Binder mutations against a DUF6979 family protein

The target is a DUF6979 family protein from Alteromonadales. Its binding site spans helices and loops, with many polar and charged side chains alongside a hydrophobic patch.

Target sequence: MRGDMLGISLNDWLEGTIAKVKNNEPWNKAWLNTYKDLGGQSLESGKKSCPKNAARVLYQNGRITGYDENYKAVSFQEVIENDSVNGVYALMAIDELKQNNSIALSSLVKAVHCKFDKQFGSAPNSDQGAIKLTFKLWHLNKIVQQ

Starting minibinder, 93 residues: SSEVLRQIAEWLRSLGGNAESFPADDPQAREYARKYILLMPDEKEREHALAELDKAKDKPDDEIAFFVAKDGTVSFKLLDENGKVLAKGALPM

In silico complex, binder last:
Amino acid sequence: MRGDMLGISLNDWLEGTIAKVKNNEPWNKAWLNTYKDLGGQSLESGKKSCPKNAARVLYQNGRITGYDENYKAVSFQEVIENDSVNGVYALMAIDELKQNNSIALSSLVKAVHCKFDKQFGSAPNSDQGAIKLTFKLWHLNKIVQQ
Amino acid sequence: SSEVLRQIAEWLRSLGGNAESFPADDPQAREYARKYILLMPDEKEREHALAELDKAKDKPDDEIAFFVAKDGTVSFKLLDENGKVLAKGALPM
């Protein structure tokens, strides 16, 4: 339960996805196929874009422990313009978790929404999957602590 | 026209949000993406975005994404299956 997301182990979902990507499978296919490999039965859950795109942005920018050789600093503006909004939510969640390691998930969601609204003038209402995924990975020690 | 952007915003709200991603072969998302692109003022950007949208017509692992900001700006992106932006736009309502 603590390490689960959408009914499967989040760590296994992430690691299985990365393994497939390293074997030249595109992220979106690898994410869904790993969900299925792990016994995931809800196609709707396996296709949710918020956690999928958040995990991808974290991996591609070196934020996943064990895969940080490609770490690069990116601004929130660069990500919102050139990648997924869900990546911005994930990166903002990391910033808030670094400042308050004990923050509850509901408070983290509010903090990220406030941060996003301050910078971009918008308060998203469908991004909890990205923030929740990042929160869970943080407490699984899967987020680089730099 | 601003009517297309309003229709996109209303569509996203009916789906429960102000930001949604769709498979690039989703007929509704493709129709809204086409209407959106035709509003883009720069001819080169418009032509490029239409060409990329056409290439993606049979690629369910590519994504069409819309985002509606609080100030009414409607953003569009077409992303490949690895998250690379193939085309994008931002239009005020």
């Amino acid at each position: 339960m603590r390490g689960d997301m959408l009914g499967i182990s989040l760590n296994d979902w992430l690691e299985g996805t990365i393994a497939k990507v390293k074997n030249n499978e595109p992220w979106n296919k690898a994410w869904l196929n790993t969900y299925k490999d792990l016994g995931g039965q809800s196609l709707e859950s396996g296709k949710k874009s918020c956690p999928k795109n958040a995990a991808r942005v974290l991996y591609q920018n070196g934020r996943i422990t064990g895969y940080d050789e490609n770490y690069k600093a990116v601004s929130f503006q660069e990500v919102i313009e050139n990648d997924s909004v869900n990546g911005v939510y994930a990166l903002m969640a990391i910033d808030e978790l670094k400042q308050n390691n004990s923050i509850a998930l509901s408070s983290l969601v509010k903090a990220v929404h406030c941060k996003f609204d301050k910078q971009f003038g918008s308060a998203p209402n469908s991004d909890q999957g990205a923030i929740k995924l990042t929160f869970k990975l943080w407490h699984l020690n899967k987020i680089v602590q730099q | 026209s601003s009517e297309v952007l309003r229709q996109i915003a209303e569509w996203l709200r009916s789906l429960g949000g102000n930001a949604e991603s769709f498979p690039a072969d989703d007929p509704q998302a493709r129709e809204y993406a086409r209407k959106y692109i035709l509003l883009m003022p720069d001819e080169k950007e418009r032509e490029h975005a239409l060409a990329e949208l056409d290439k993606a017509k049979d690629k369910p692992d590519d994504e069409i994404a819309f985002f509606v900001a609080k100030d009414g700006t409607v953003s569009f992106k077409l992303l490949d299956e690895n998250g690379k932006v193939l085309a994008k736009g931002a239009l005020p309502m």

All structures and binding effects here are predicted by computation, not measured in a laboratory. Each mutant is built from and compared with the working design, the best version so far, which changes only when a mutant improves on it.

Does Glu81Gln + Gly83Ala compromise binding relative to the starting design? Yes, predicted binding falls sharply. Binder Glu81, in a loop, rests against target Pro26 and Asn28 and makes backbone hydrogen bonds to target Trp27 and Asn28, while binder Gly83 grazes target Arg56, Asn82 and Asp83. The mutant cannot be placed reliably, and either the lost charge or the added methyl group could be responsible.

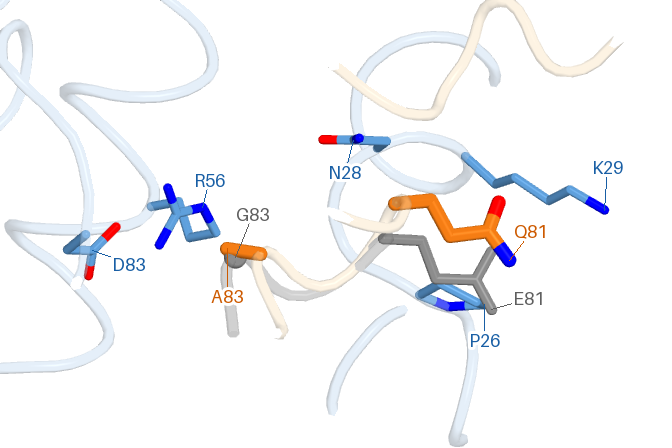
Glu81Gln + Gly83Ala near target Pro26, Asn28, Arg56 and Asp83, with old side chains gray, new ones orange and target residues blue. The close-ups each come from a single predicted structure, whose polar contacts are dashed; the discussion ignores those that don't recur across predictions.

If we introduce Phe67Tyr, should we expect the binder to improve? No, expect no meaningful change. On the binder's second strand, either ring lies against target Val85 and Phe116. Tyrosine adds a hydrogen bond to target Ser122, which may only repay the cost of taking its hydroxyl out of water.

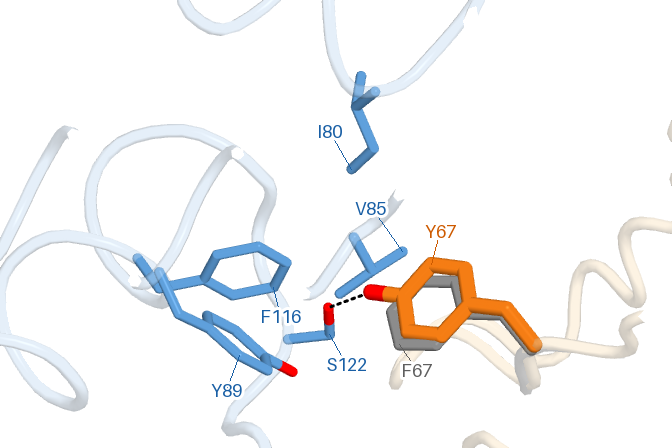
Phe67Tyr with target Val85, Phe116 and Ser122.

Would Phe67Thr likely compromise the binder's hold on the target? Yes, the hold is predicted to weaken. Threonine loses the ring's contact with target Phe116 and scarcely reaches target Val85, so it seems too small for this hydrophobic patch. The backbone bond from binder Glu81 to target Trp27 also disappears.

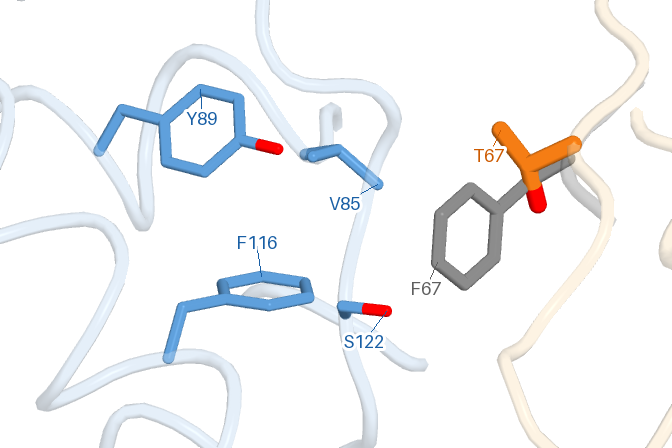
Phe67Thr with target Val85, Tyr89 and Phe116.

Does Phe67Trp + Asn82Asp compromise binding relative to the working design? Yes, modelled binding declines. The larger ring trades target Val85 and Phe116 for Ile80 and Phe120, and binder Asp61 loses contact with target Lys29. At binder loop position 82, aspartate keeps asparagine's contacts with target Pro26, Trp27 and Gln60 but adds a negative charge. The effects of bulk and charge cannot be separated here.

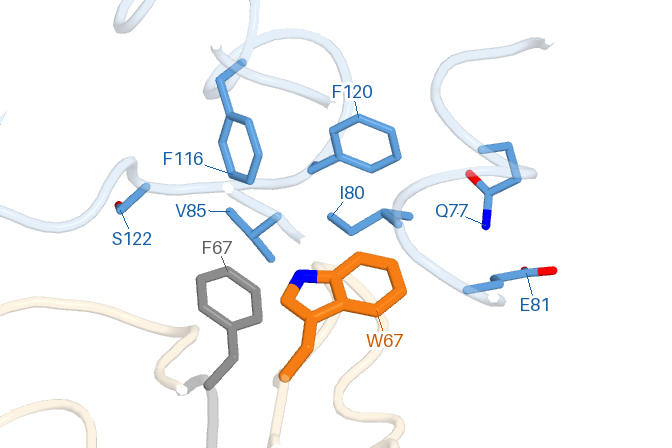
Phe67Trp with target Ile80, Val85, Phe116 and Phe120.

If we introduce Ser21Leu, should we expect an improvement? No, expect a steep decline. Ser21, on the binder's first strand, lightly brushes target Ser49 and Asn53, whereas the mutant has no dependable bound arrangement. A bulky hydrocarbon probably fits poorly among these polar groups.

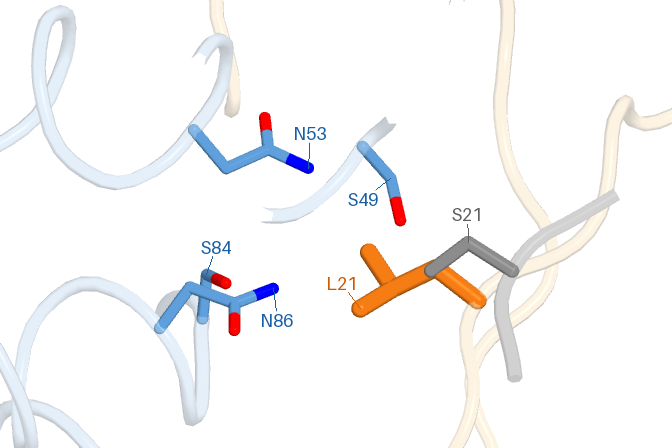
Ser21Leu with target Ser49, Asn53, Ser84 and Asn86.

Would Glu63Ile likely loosen the binder's hold? Yes, a large loss is predicted. Glu63, on the binder's second strand, forms a salt bridge with target Lys52 and a hydrogen bond to target Asn53. Isoleucine's side chain can make neither, which plausibly explains why no convincing complex emerges.

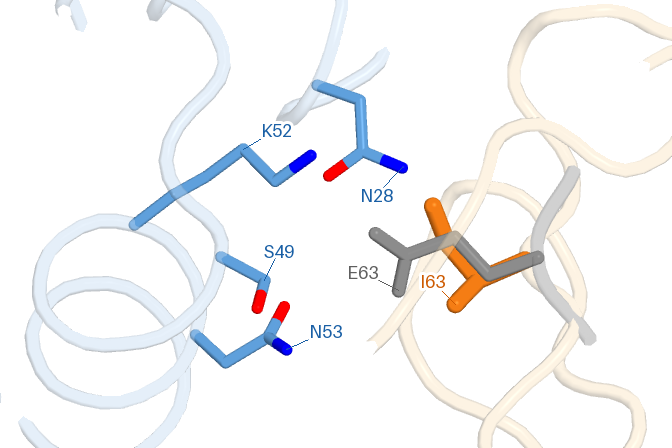
Glu63Ile with target Lys52 and Asn53.

Does Gly83Tyr compromise binding? Yes, computed binding is far worse. The binder's loop glycine just skims target Arg56, Asn82 and Asp83, and with tyrosine the binder's placement becomes uncertain. The loop may need glycine's small size or backbone freedom, which would also fit the earlier mutant containing Gly83Ala.

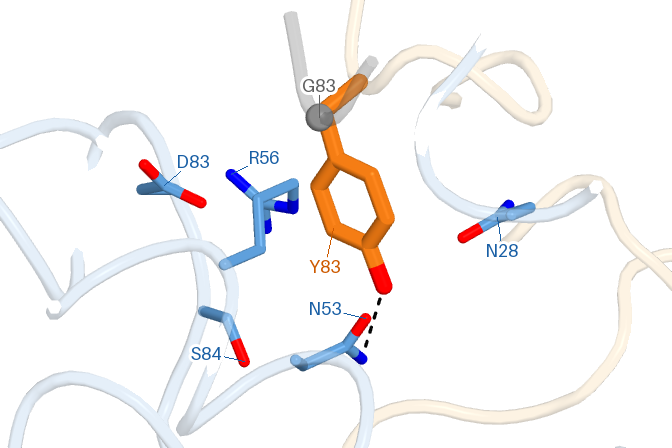
Gly83Tyr with target Asn53, Arg56 and Asp83.

Should we expect Lys88Gln to improve the binder? No, expect a large decline. Lys88, on the binder's fourth strand, hydrogen-bonds to target Asn82 and the backbone of target Glu81. The mutant cannot be positioned with confidence, suggesting that a shorter, neutral amide is no substitute for lysine's charged tip.

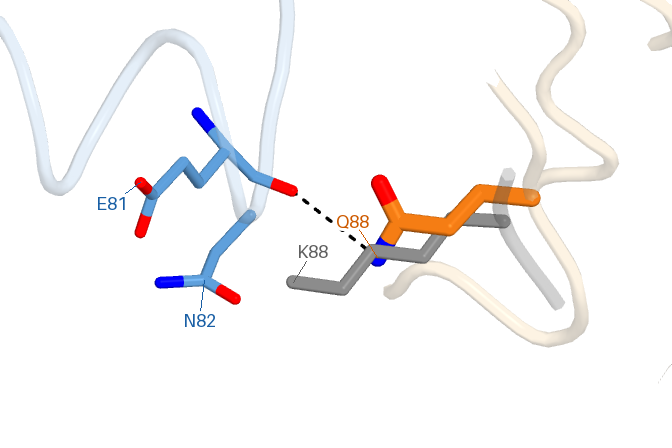
Lys88Gln with target Glu81 and Asn82.

Would Lys88Glu likely compromise the hold? Yes, the predicted hold is far weaker. Lysine's bonds to target Glu81 and Asn82 again give way to an uncertain placement. Glutamate may be repelled by target Glu81, but neutral glutamine also fares badly, so losing lysine is probably enough.

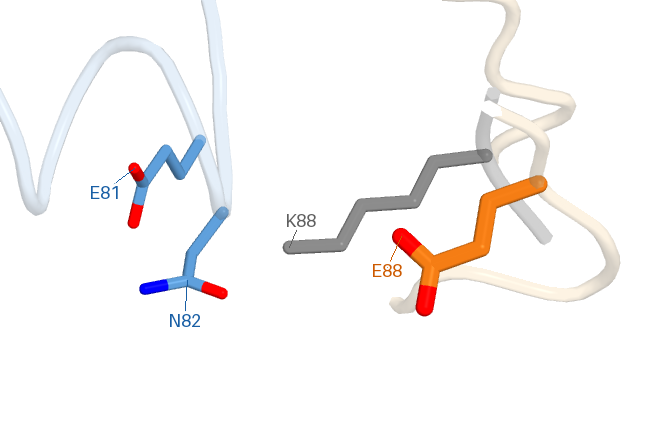
Lys88Glu with target Glu81 and Asn82.

Does Ala69Gly compromise binding? No, it is predicted to roughly match the working design. Ala69, on the binder's second strand, only grazes target Ser122, and glycine makes similarly faint contact with target Phe120. The methyl group appears to contribute little.

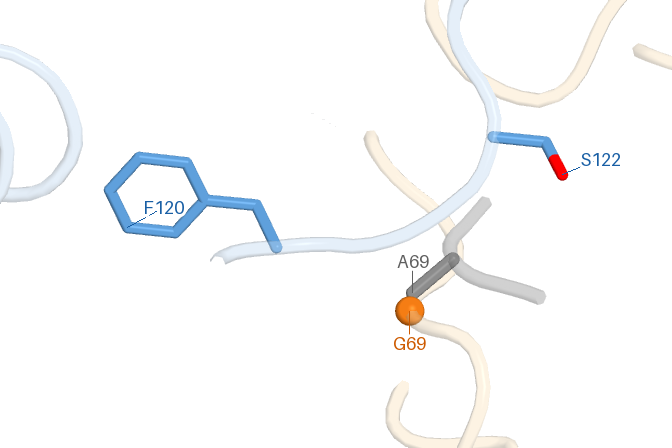
Ala69Gly with target Phe120 and Ser122.

If we introduce Glu81Asp, should we expect the binder to improve? Yes, improvement is expected, and this mutant becomes the working design. The binder's loop residue keeps its contact with target Pro26 and its backbone bond to target Asn28, but in this model loses the packing against Asn28 and the bond to target Trp27. These contacts do not explain the gain. Perhaps the shorter side chain suits the loop while preserving its charge.

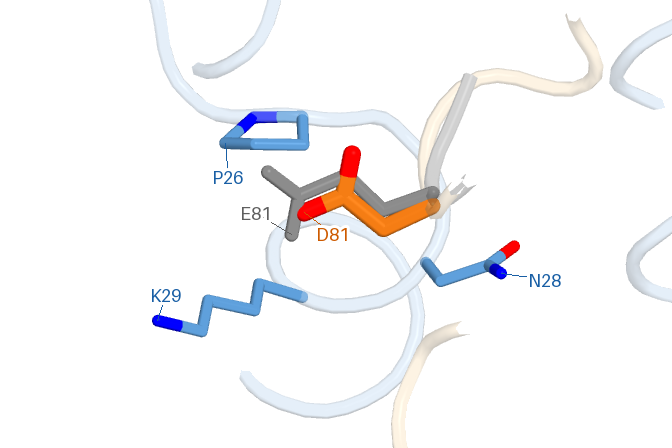
Glu81Asp with target Pro26, Asn28 and Lys29.

Would Asp61Gly likely weaken the hold? Yes, a weaker hold is predicted. This binder loop position keeps its backbone bond to target Asn28 but no longer leans on target Lys29, probably giving up a favorable pairing of charges. Binder Asn18 and Lys77 also lose their packing against target Ser122 and Glu81, respectively.

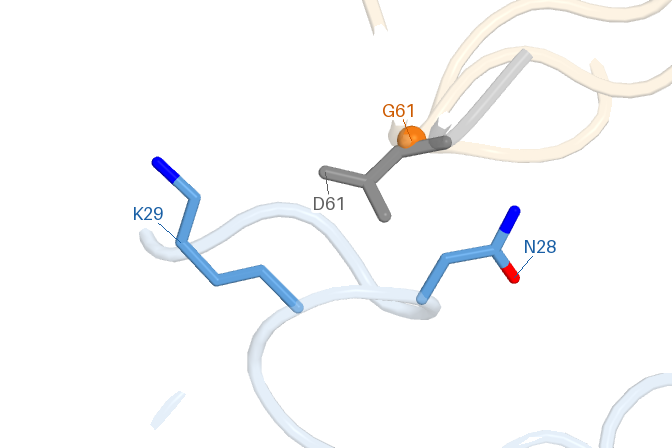
Asp61Gly with target Asn28 and Lys29.

Does Val85Leu compromise binding relative to the working design? No, it is a predicted improvement and is carried forward with Glu81Asp. Both side chains at this binder loop position rest against target Asn82, while binder Lys77 loses its packing against target Glu81. Leucine's longer reach may give a snugger fit, though the contacts show no clear cause.

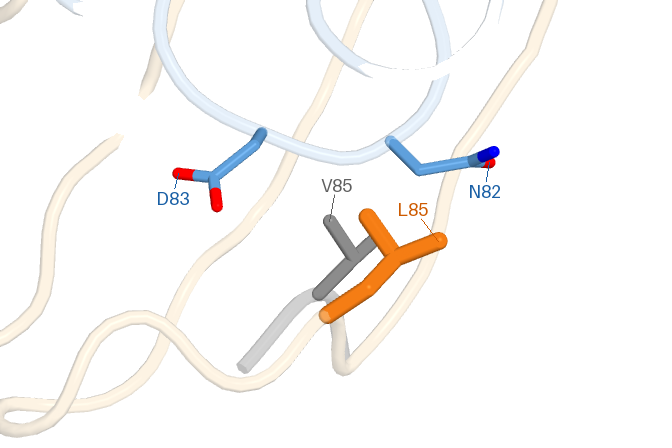
Val85Leu with target Asn82 and Asp83.

If we add Phe67Tyr to this updated design, should we expect an improvement? No, expect about the same binding. Binder Phe67 now lies against target Ile80, Phe116 and Phe120, while tyrosine meets target Ile80, Val85 and Phe116 and hydrogen-bonds to the backbone of target Phe120. Either ring seems to cover the patch adequately.

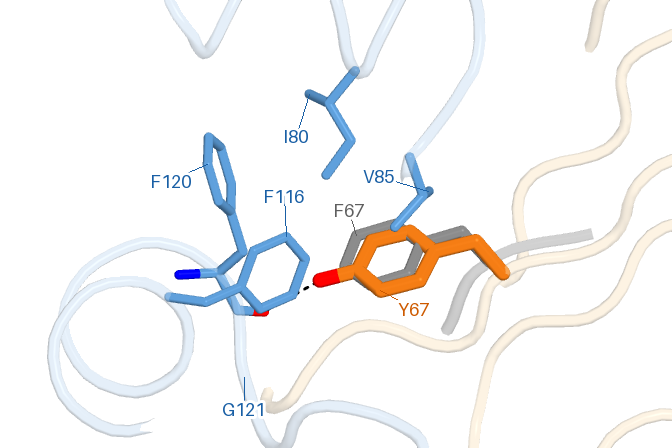
Phe67Tyr with target Ile80, Val85, Phe116 and Phe120.

Would Lys70Asn + Asn82Val likely compromise the hold? Yes, a severe loss is predicted, with no trustworthy bound structure. In the working design's loops, Lys70 touches target Gly121 and shares a backbone bond with target Phe120, while binder Asn82 rests on target Pro26 and hydrogen-bonds to target Trp27 and Gln60. Valine lacks the amide that bonds to the Trp27 backbone, but either mutation could cause the loss.

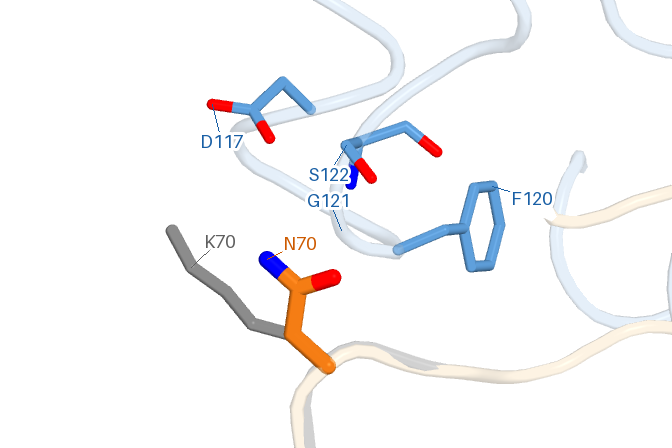
Lys70Asn laid onto the earlier design's pose, with target Asp117, Phe120 and Gly121.

Does Asp81Ala + Asn82Ile compromise binding? Yes, predicted binding drops greatly. The original binder residues engage target Pro26, Trp27, Asn28 and Gln60, whereas the mutant has no well-defined position. This loop probably needs polar side chains, although the result does not isolate either mutation.

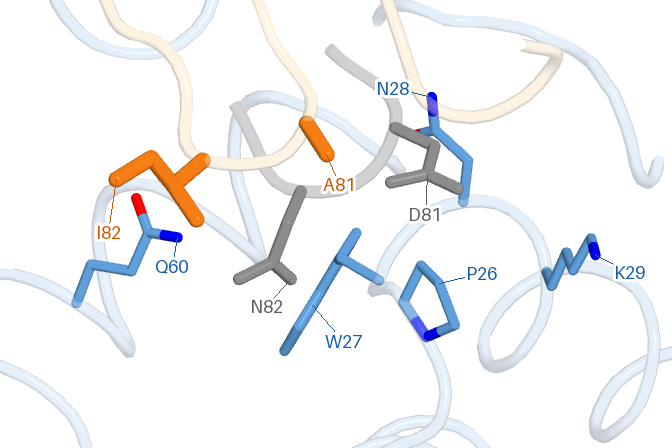
Asp81Ala + Asn82Ile with target Pro26, Trp27, Asn28 and Gln60.

If we introduce Ala19Ser + Ser21Glu, should we expect the binder to improve? Yes, improvement is expected, and both mutations join the working design. On the binder's first strand, position 19 goes from resting on target Val85 to merely brushing it and target Tyr89. Position 21 goes from grazing target Ser49 to hydrogen-bonding with target Ser49, Asn53, Ser84 and Asn86. A carboxylate suits these hydroxyl and amide donors, but neither mutation is tested alone, so the gain belongs to the pair.

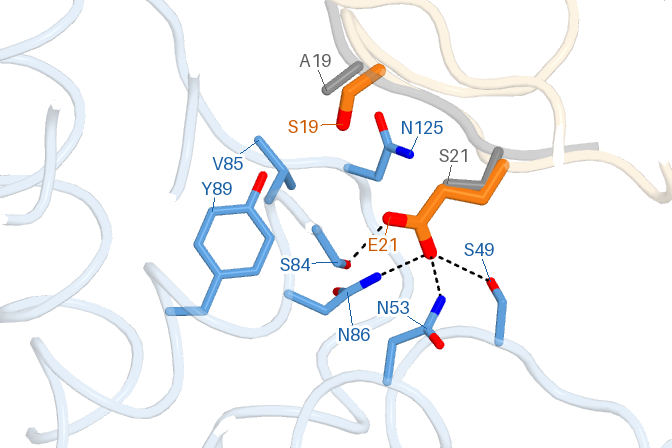
Ala19Ser + Ser21Glu with target Ser49, Asn53, Ser84, Val85 and Asn86.

Would Gly16Ser likely compromise the hold? Unlikely; the predicted hold stays about the same. The binder's loop glycine skims target Asn125 and Ser126, and serine settles against Asn125. This contact seems too peripheral to matter.

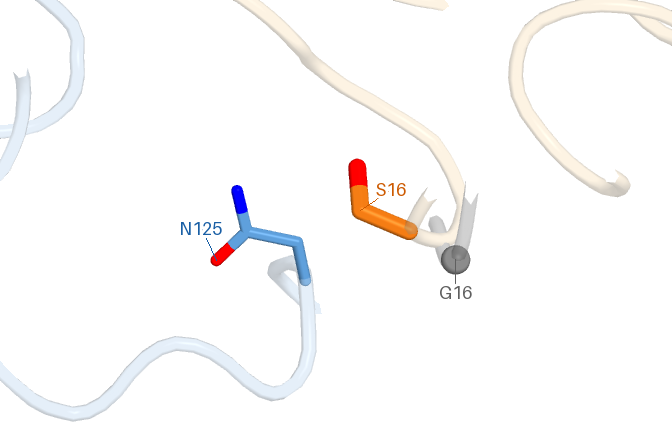
Gly16Ser with target Asn125.

Does Glu21Trp + Phe67Tyr compromise binding relative to the working design? Yes, modelled binding is much worse. Binder Trp21 lies against target Ser49 and Ser84 without glutamate's hydrogen bonds. Binder Tyr67 bonds to target Ser122 but loses the packing on target Ile80 and Phe116, while binder Lys70 gains contact with target Ser122. Since Phe67Tyr alone makes little difference in earlier designs, tryptophan in the polar cluster is the likelier cause.

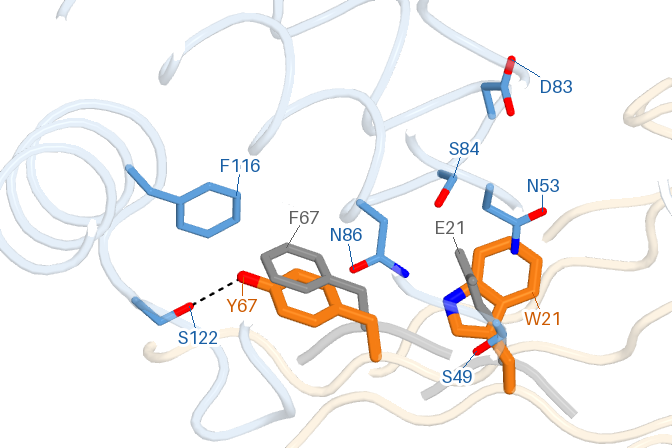
Glu21Trp + Phe67Tyr with target Ser49, Asn53, Ser84, Phe116 and Ser122.

The best design overall carries Ala19Ser + Ser21Glu + Glu81Asp + Val85Leu. It is predicted to bind far better than the start, with a confidently modelled interface.

Final sequence: SSEVLRQIAEWLRSLGGNSEEFPADDPQAREYARKYILLMPDEKEREHALAELDKAKDKPDDEIAFFVAKDGTVSFKLLDDNGKLLAKGALPM

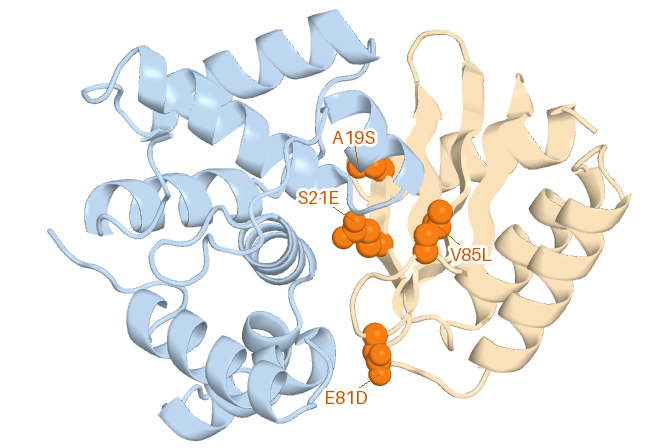
The whole final complex, with the target pale blue, the binder pale orange and the side chains that differ from the start as orange spheres.

Against this target, the predictions favor a largely polar interface. Binder Glu21 accepts hydrogen bonds from target Ser49, Asn53, Ser84 and Asn86, and is favored together with binder Ser19. Binder Asp61, Glu63 and Lys70 form salt bridges with target Lys29, Lys52 and Asp117, respectively, while binder Lys88 bonds to target Asn82. The binder loop facing target Pro26 to Asn28 does best with Asp81, Asn82 and Gly83, followed by Leu85 against target Asn82. The hydrophobic patch around target Phe116 favors phenylalanine or tyrosine at binder position 67.

On the binder, the predictions argue against bulky hydrophobic residues at 21, 63 or 83, a small side chain at 67, and giving up Asp61 or Lys88. Paired mutations also suggest caution with tryptophan at 67 and nonpolar residues at 81 and 82, whereas the small changes at 16 and 69 make little predicted difference.